Side chains at the interface of a minibinder and an FCP1 homology domain

The starting design is a helical minibinder of 74 residues. Its first two helices lie against a largely helical patch on the target, an FCP1 homology domain-containing protein from Pseudomonas.

Target sequence: MIIFLDIDGVLHPLFPRRDRPPSESEPLAYLPRFSAVLRDFPSTKVVISSTWRVRRTLDELRSLFPQDLQSQIIGATPSFPDSRRPGGREAEAMSWLDSHPEHKSWIALDDCAVCWFSMSKLIFCNDGFRSEEDAQLRCALSYELLDS

Starting design: QFSYFEKIKEKFTDAVKKAKSPEEKKKLISIAENFLKYLRIFIKEDDDFDEEELKFLEALQDFFKDILEILRKQ

The structures and effects described here are all computed predictions, not measurements.

From the binder's first helix, Y4, F5 and I8 gather around target C139, while K11 and F12 reach target L146 and K11 forms a salt bridge with target D147. From the second helix, K27 and I31 meet target L145, N34 meets target D40, and F35 rests on target C139 and S142. Further along, binder Y38 hydrogen bonds to the backbone of target S131 and A135, F42 touches target S131, and E45 pairs with target R33. Each candidate mutates the parent sequence, the best binder so far, and is compared with it.

Binding is examined first for F5Y with A15G, and the predicted result is a large loss. Binder F5 rests on target C139, and A15 grazes target L146. Tyrosine adds a polar hydroxyl and glycine tends to loosen a helix, so either could be responsible. The candidate has no reliable placement on the target, leaving no new contacts to inspect.

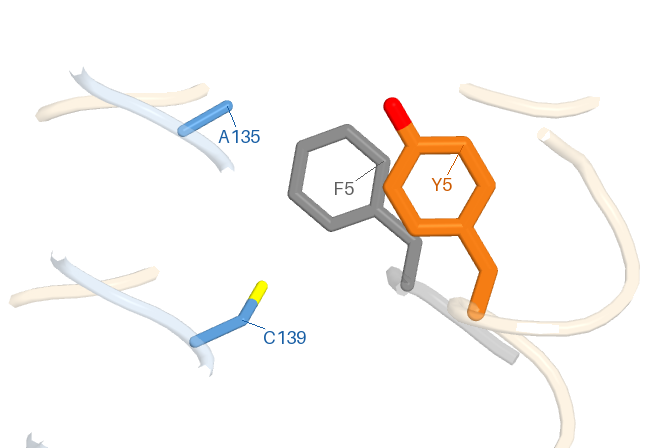
F5Y overlaid on the parent's pose near target A135 and C139, with the old side chain gray, the new one orange and target residues blue. Only one of the repeated predictions is pictured each time, with dashes for its possible hydrogen bonds; the text follows the consensus of the predictions, so the two can differ.

Binding is evaluated for F5I with D46E, which are predicted to hurt it badly. Isoleucine replaces the binder's ring at target C139 with a branched chain, and glutamate lengthens a loop residue that only brushes target S131. Both keep their general chemistry, yet no dependable pose emerges.

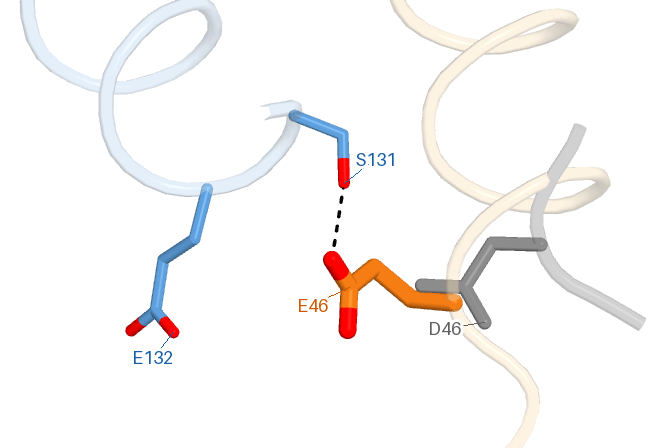
D46E beside target S131 and E132.

Incorporating L28E and Y38F is expected to reduce affinity sharply. The first puts a charge near the hydrophobic target L146, and the second removes the hydroxyl that binder Y38 can offer the target backbone. Either could be costly, but the pose is too uncertain to say which.

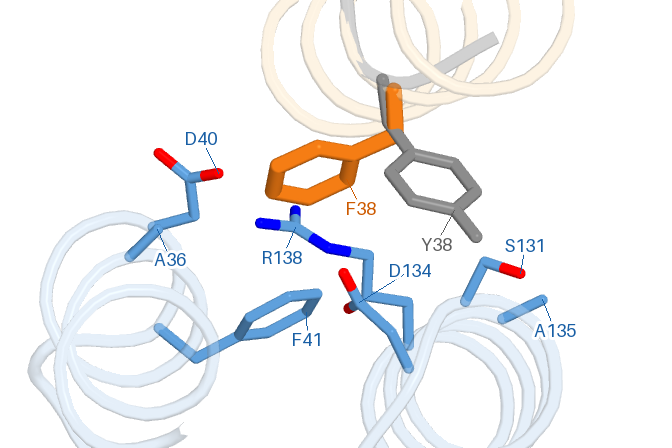
Y38F overlaid on the parent's pose, with target S131, D134, A135 and R138.

For F35L with Y38D, the computed result is binding far below the parent's. Two binder rings go at once, one covering target C139 and S142, the other target D134, A135 and R138. The aspartate may also repel target D134, though no clear arrangement is found to confirm this.

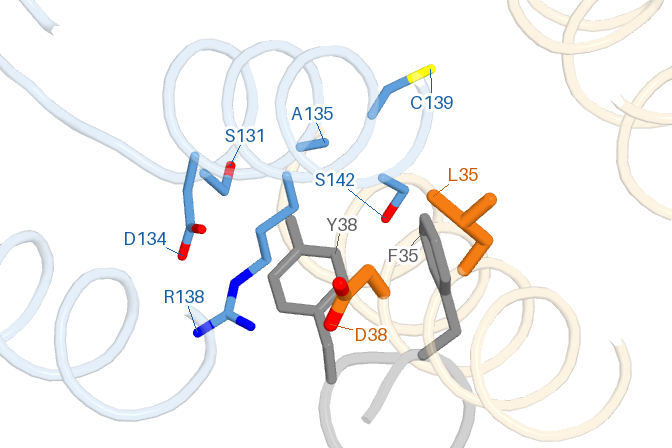
Y38D and F35L among target D134, A135, R138, C139 and S142.

The pair L28F and E45D greatly harms predicted binding. Phenylalanine adds bulk where the binder scarcely meets target L146, while the shorter aspartate may struggle to reach target R33. With the placement unresolved, both explanations remain guesses.

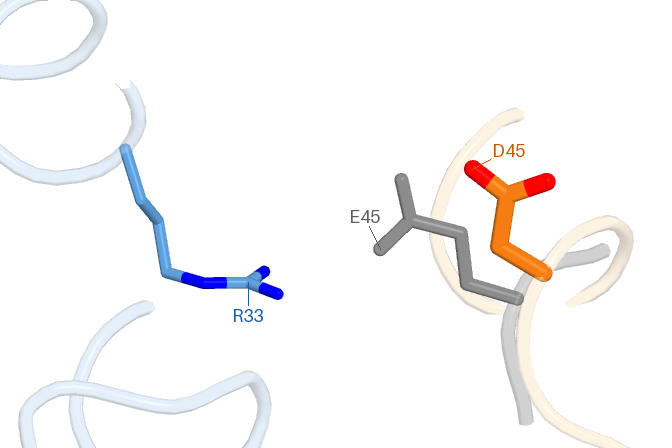
E45D overlaid on the parent's pose, with target R33.

Introducing L28A and Y38E should, by the prediction, lower affinity steeply. Alanine trims a leucine with little target contact, and glutamate puts an acid where the binder's ring lay against target D134 and A135. The complex is again poorly defined. Every change at binder position 28 has come with a second mutation, so its own role stays unknown.

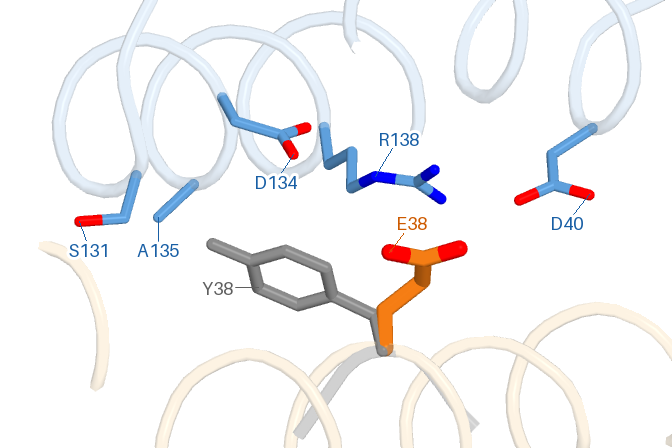
Y38E overlaid on the parent's pose, with target S131, D134, A135 and R138.

When Y4F and I41V are examined together, the result is a predicted gain. The binder shifts on the target. Its Y4 lay on target A135, Q136 and C139, whereas F4 lies on C139 and Y143, a plausible home for a nonpolar ring. Binder I41 had no lasting contact, but V41 meets target E132 and A135.

The shift also brings binder I31 onto target S142, and binder N34 now touches target R138 and hydrogen bonds to S142. Binder F5 and I8 leave target C139, and I8 leaves S142 as well. The credit cannot be divided, and both mutations enter the parent sequence.

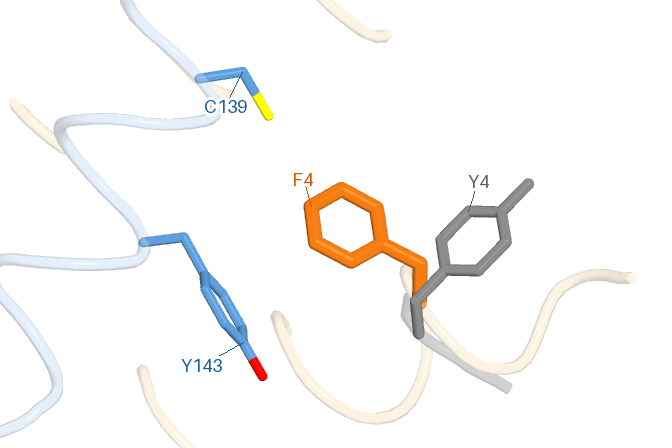
Y4F with target C139 and Y143, the old binder overlaid on the new pose.

Evaluated alone, V41N hurts modelled binding severely. Asparagine does not keep the binder valine's contacts with target E132 and A135, and the pose moves. Binder F4 slides off target Y143 toward E132, A135 and Q136, while binder I31 loses target S142. A small nonpolar side chain at position 41 seems to help hold the parent's arrangement.

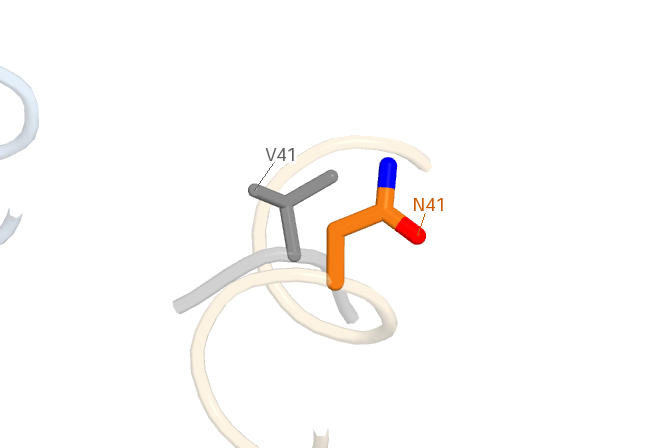
V41N with the old binder overlaid on the new pose and no target residue near enough to draw.

Incorporating I8F and F56I is predicted to boost affinity. Binder I8 touched only target Y143, but the broader F8 spans C139, S142, Y143 and L146. Binder F35 gives up target C139, S142 and Y143, and binder Y38 gains target A135. Position 56, in the binder's third helix, makes no regular target contact in either form. The new ring is therefore the likelier cause, although it is not tested alone. Both mutations are carried forward.

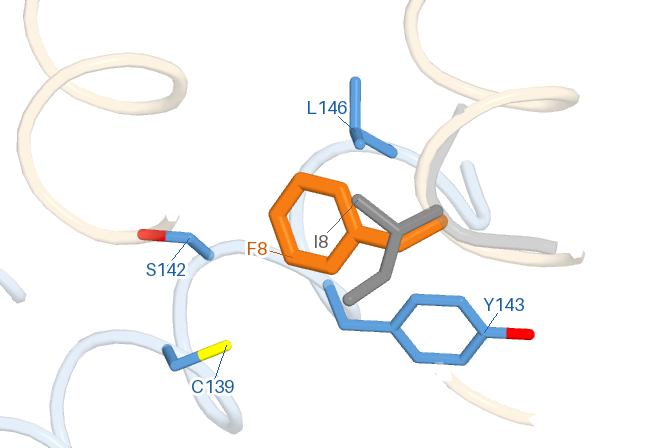
I8F against target C139, S142, Y143 and L146.

The K11R and I31R variant shows a large loss in predicted binding and takes up no trustworthy pose. Arginine keeps the charge with which binder K11 pairs with target D147, though in a different shape. At binder position 31 it puts a long, charged chain where isoleucine fits against target S142 and L146. That is the harsher change chemically, but either may contribute.

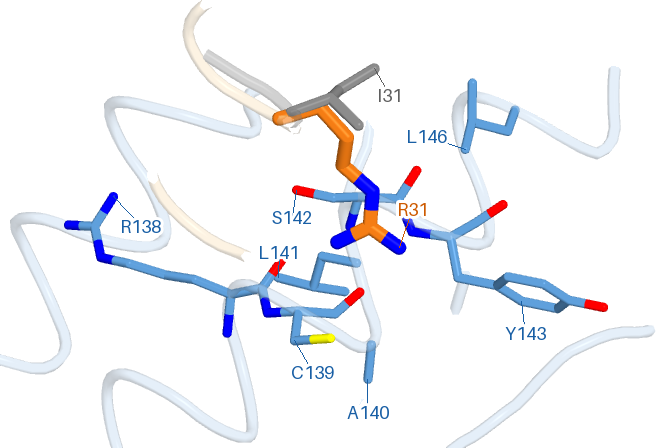
I31R overlaid on the parent's pose, with target S142, Y143 and L146.

Binding is next evaluated for Y38N, which weakens it greatly in the prediction. In the current parent, binder Y38 covers target A135, Q136 and C139. Asparagine instead touches and hydrogen bonds to target R138. The binder shifts, its F4 leaving target Y143 and its I31 leaving target S142. A new hydrogen bond apparently cannot repay the loss of a broad ring surface.

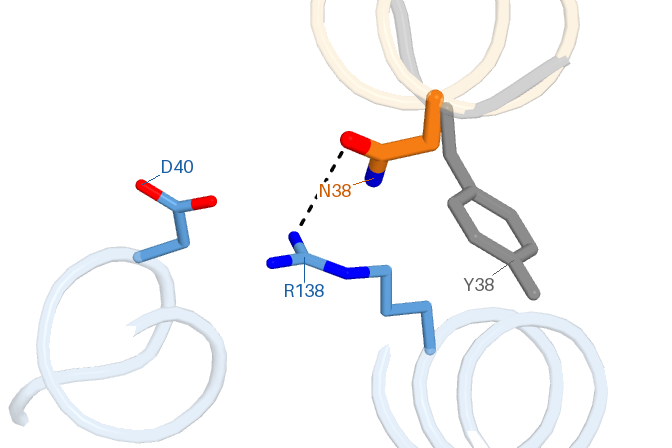
Y38N with target D40 and R138, the old binder overlaid on the new pose.

Adding F4N and I31F is expected to cut affinity heavily. The binder loses its ring on target C139 and Y143 and gains one at target S142 and L146, where there may be too little room. No firm placement is available to separate these effects.

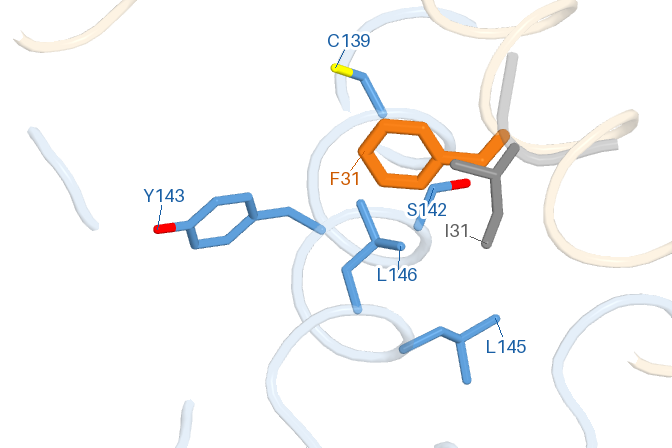
I31F overlaid on the parent's pose, with target S142, Y143, L145 and L146.

For K11D, the computed outcome is a major loss against the parent, with no settled pose. Binder K11 lays its long chain along target Y143 and L146 and ends in a salt bridge to D147. Aspartate is both short and negative, so it probably forfeits the packing and turns attraction into repulsion.

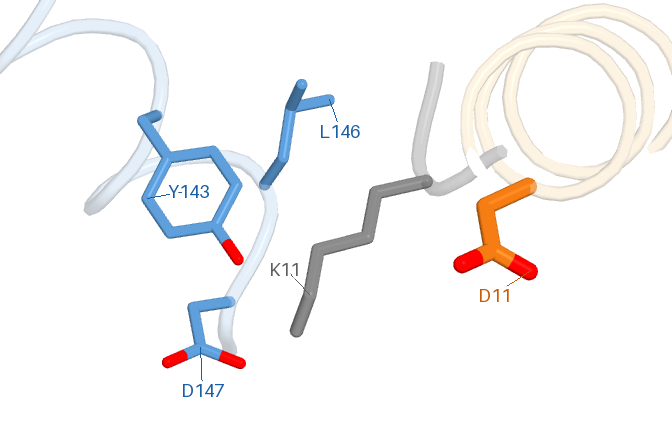
K11D overlaid on the parent's pose, with target Y143, L146 and D147.

Together, I31L and Y38R do great harm to predicted binding. Leucine rearranges the branching of the binder side chain on target S142 and L146, and arginine replaces the ring on target A135, Q136 and C139. The candidate finds no convincing position, and this pair alone cannot show why.

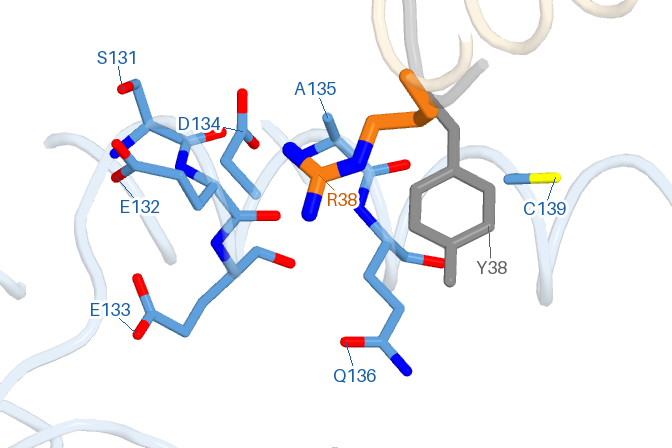
Y38R from the double mutant overlaid on the parent's pose, with target A135, Q136 and C139.

Incorporating Y38R by itself is also predicted to reduce affinity drastically, again without a credible pose. This mutation suffices for such a loss, which leaves I31L unjudged. Despite nearby target acids such as E132, a flexible cation seems a poor substitute for the binder's flat ring.

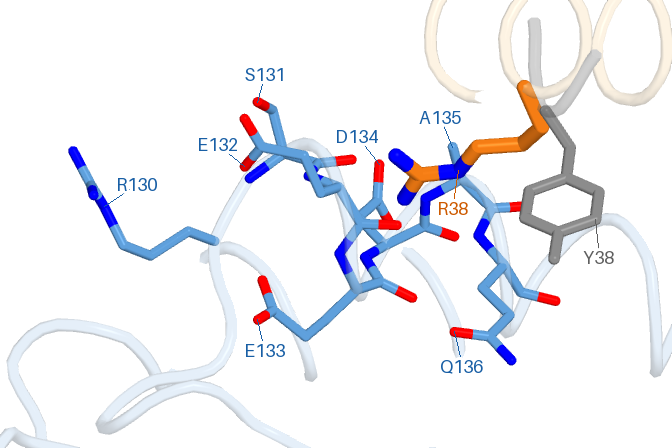
Y38R alone overlaid on the parent's pose, with target E132, D134, A135 and Q136.

Examined alone, F4L gives a large predicted loss and an uncertain pose. Leucine is hydrophobic too, but lacks the aromatic face that binder F4 presents to target C139 and Y143. This suggests that size and shape matter here as well as nonpolar character.

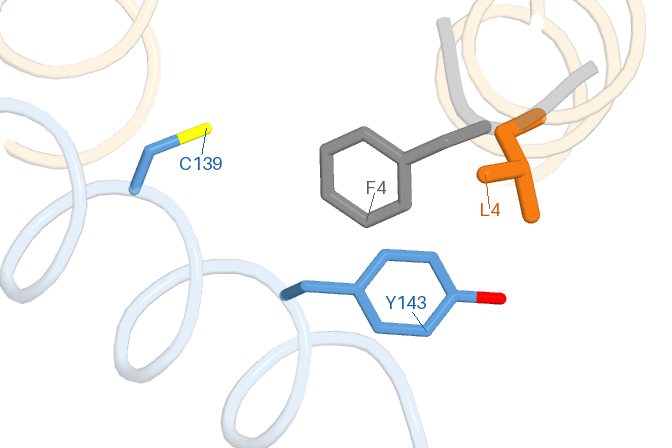
F4L overlaid on the parent's pose, with target C139 and Y143.

Binding is evaluated for K37A, which helps it in the prediction. Binder K37 forms a salt bridge with target D134 and leans on A135, whereas alanine only skims A135. Binder K7 also loses its contact with target Y143. These contacts do not explain the gain, although alanine does favor helices and exposed salt bridges often contribute little. The mutation is kept.

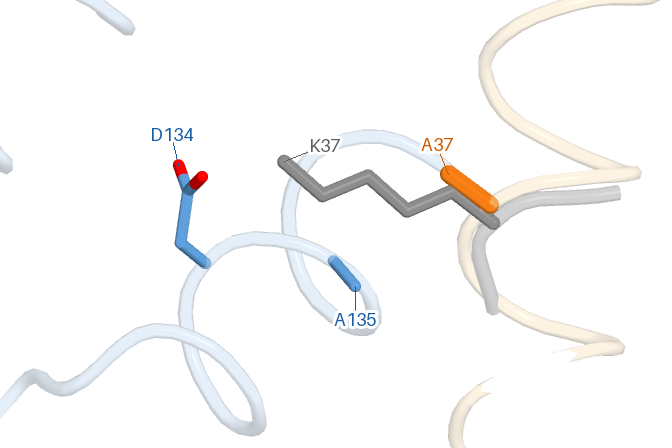
K37A beside target D134 and A135.

The best design overall carries Y4F, I8F, K37A, I41V and F56I. It is predicted to bind far better than the starting design, with a confidently modelled interface.

Final design: QFSFFEKFKEKFTDAVKKAKSPEEKKKLISIAENFLAYLRVFIKEDDDFDEEELKILEALQDFFKDILEILRKQ

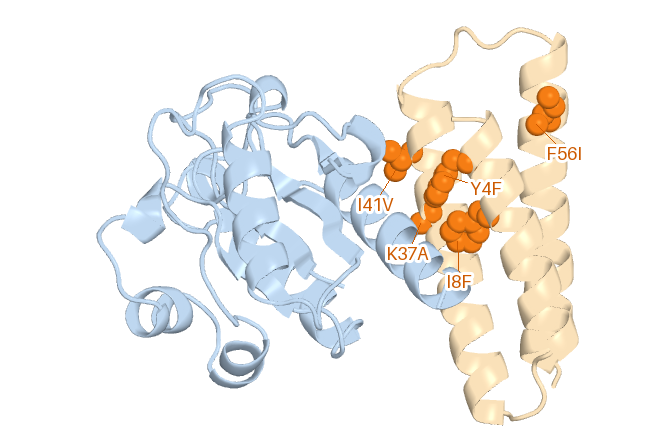
The whole final complex, with the target pale blue, the binder pale orange and the side chains that differ from the start as orange spheres.

For this target, the predictions favor a binder that covers the helical face from E132 to D147 with well-fitted, mostly nonpolar side chains. Phenylalanines at binder positions 4 and 8 share target C139 and Y143, and binder Y38 covers target A135, Q136 and C139. Binder K11 supplies length and positive charge for target Y143, L146 and D147. Binder I31 fits against target S142 and L146, N34 hydrogen bonds to target S142, and the small V41 meets target E132. At binder position 37, alanine is preferred to lysine.

The clearest things to avoid, each predicted to weaken binding on its own, are leucine at binder position 4, aspartate at 11, asparagine or arginine at 38, and asparagine at 41. Bulky replacements at 31 are suspect, but appear only alongside other mutations. Binder E45 ends up near the like-charged target E132, a possible weakness that remains untested in this pose.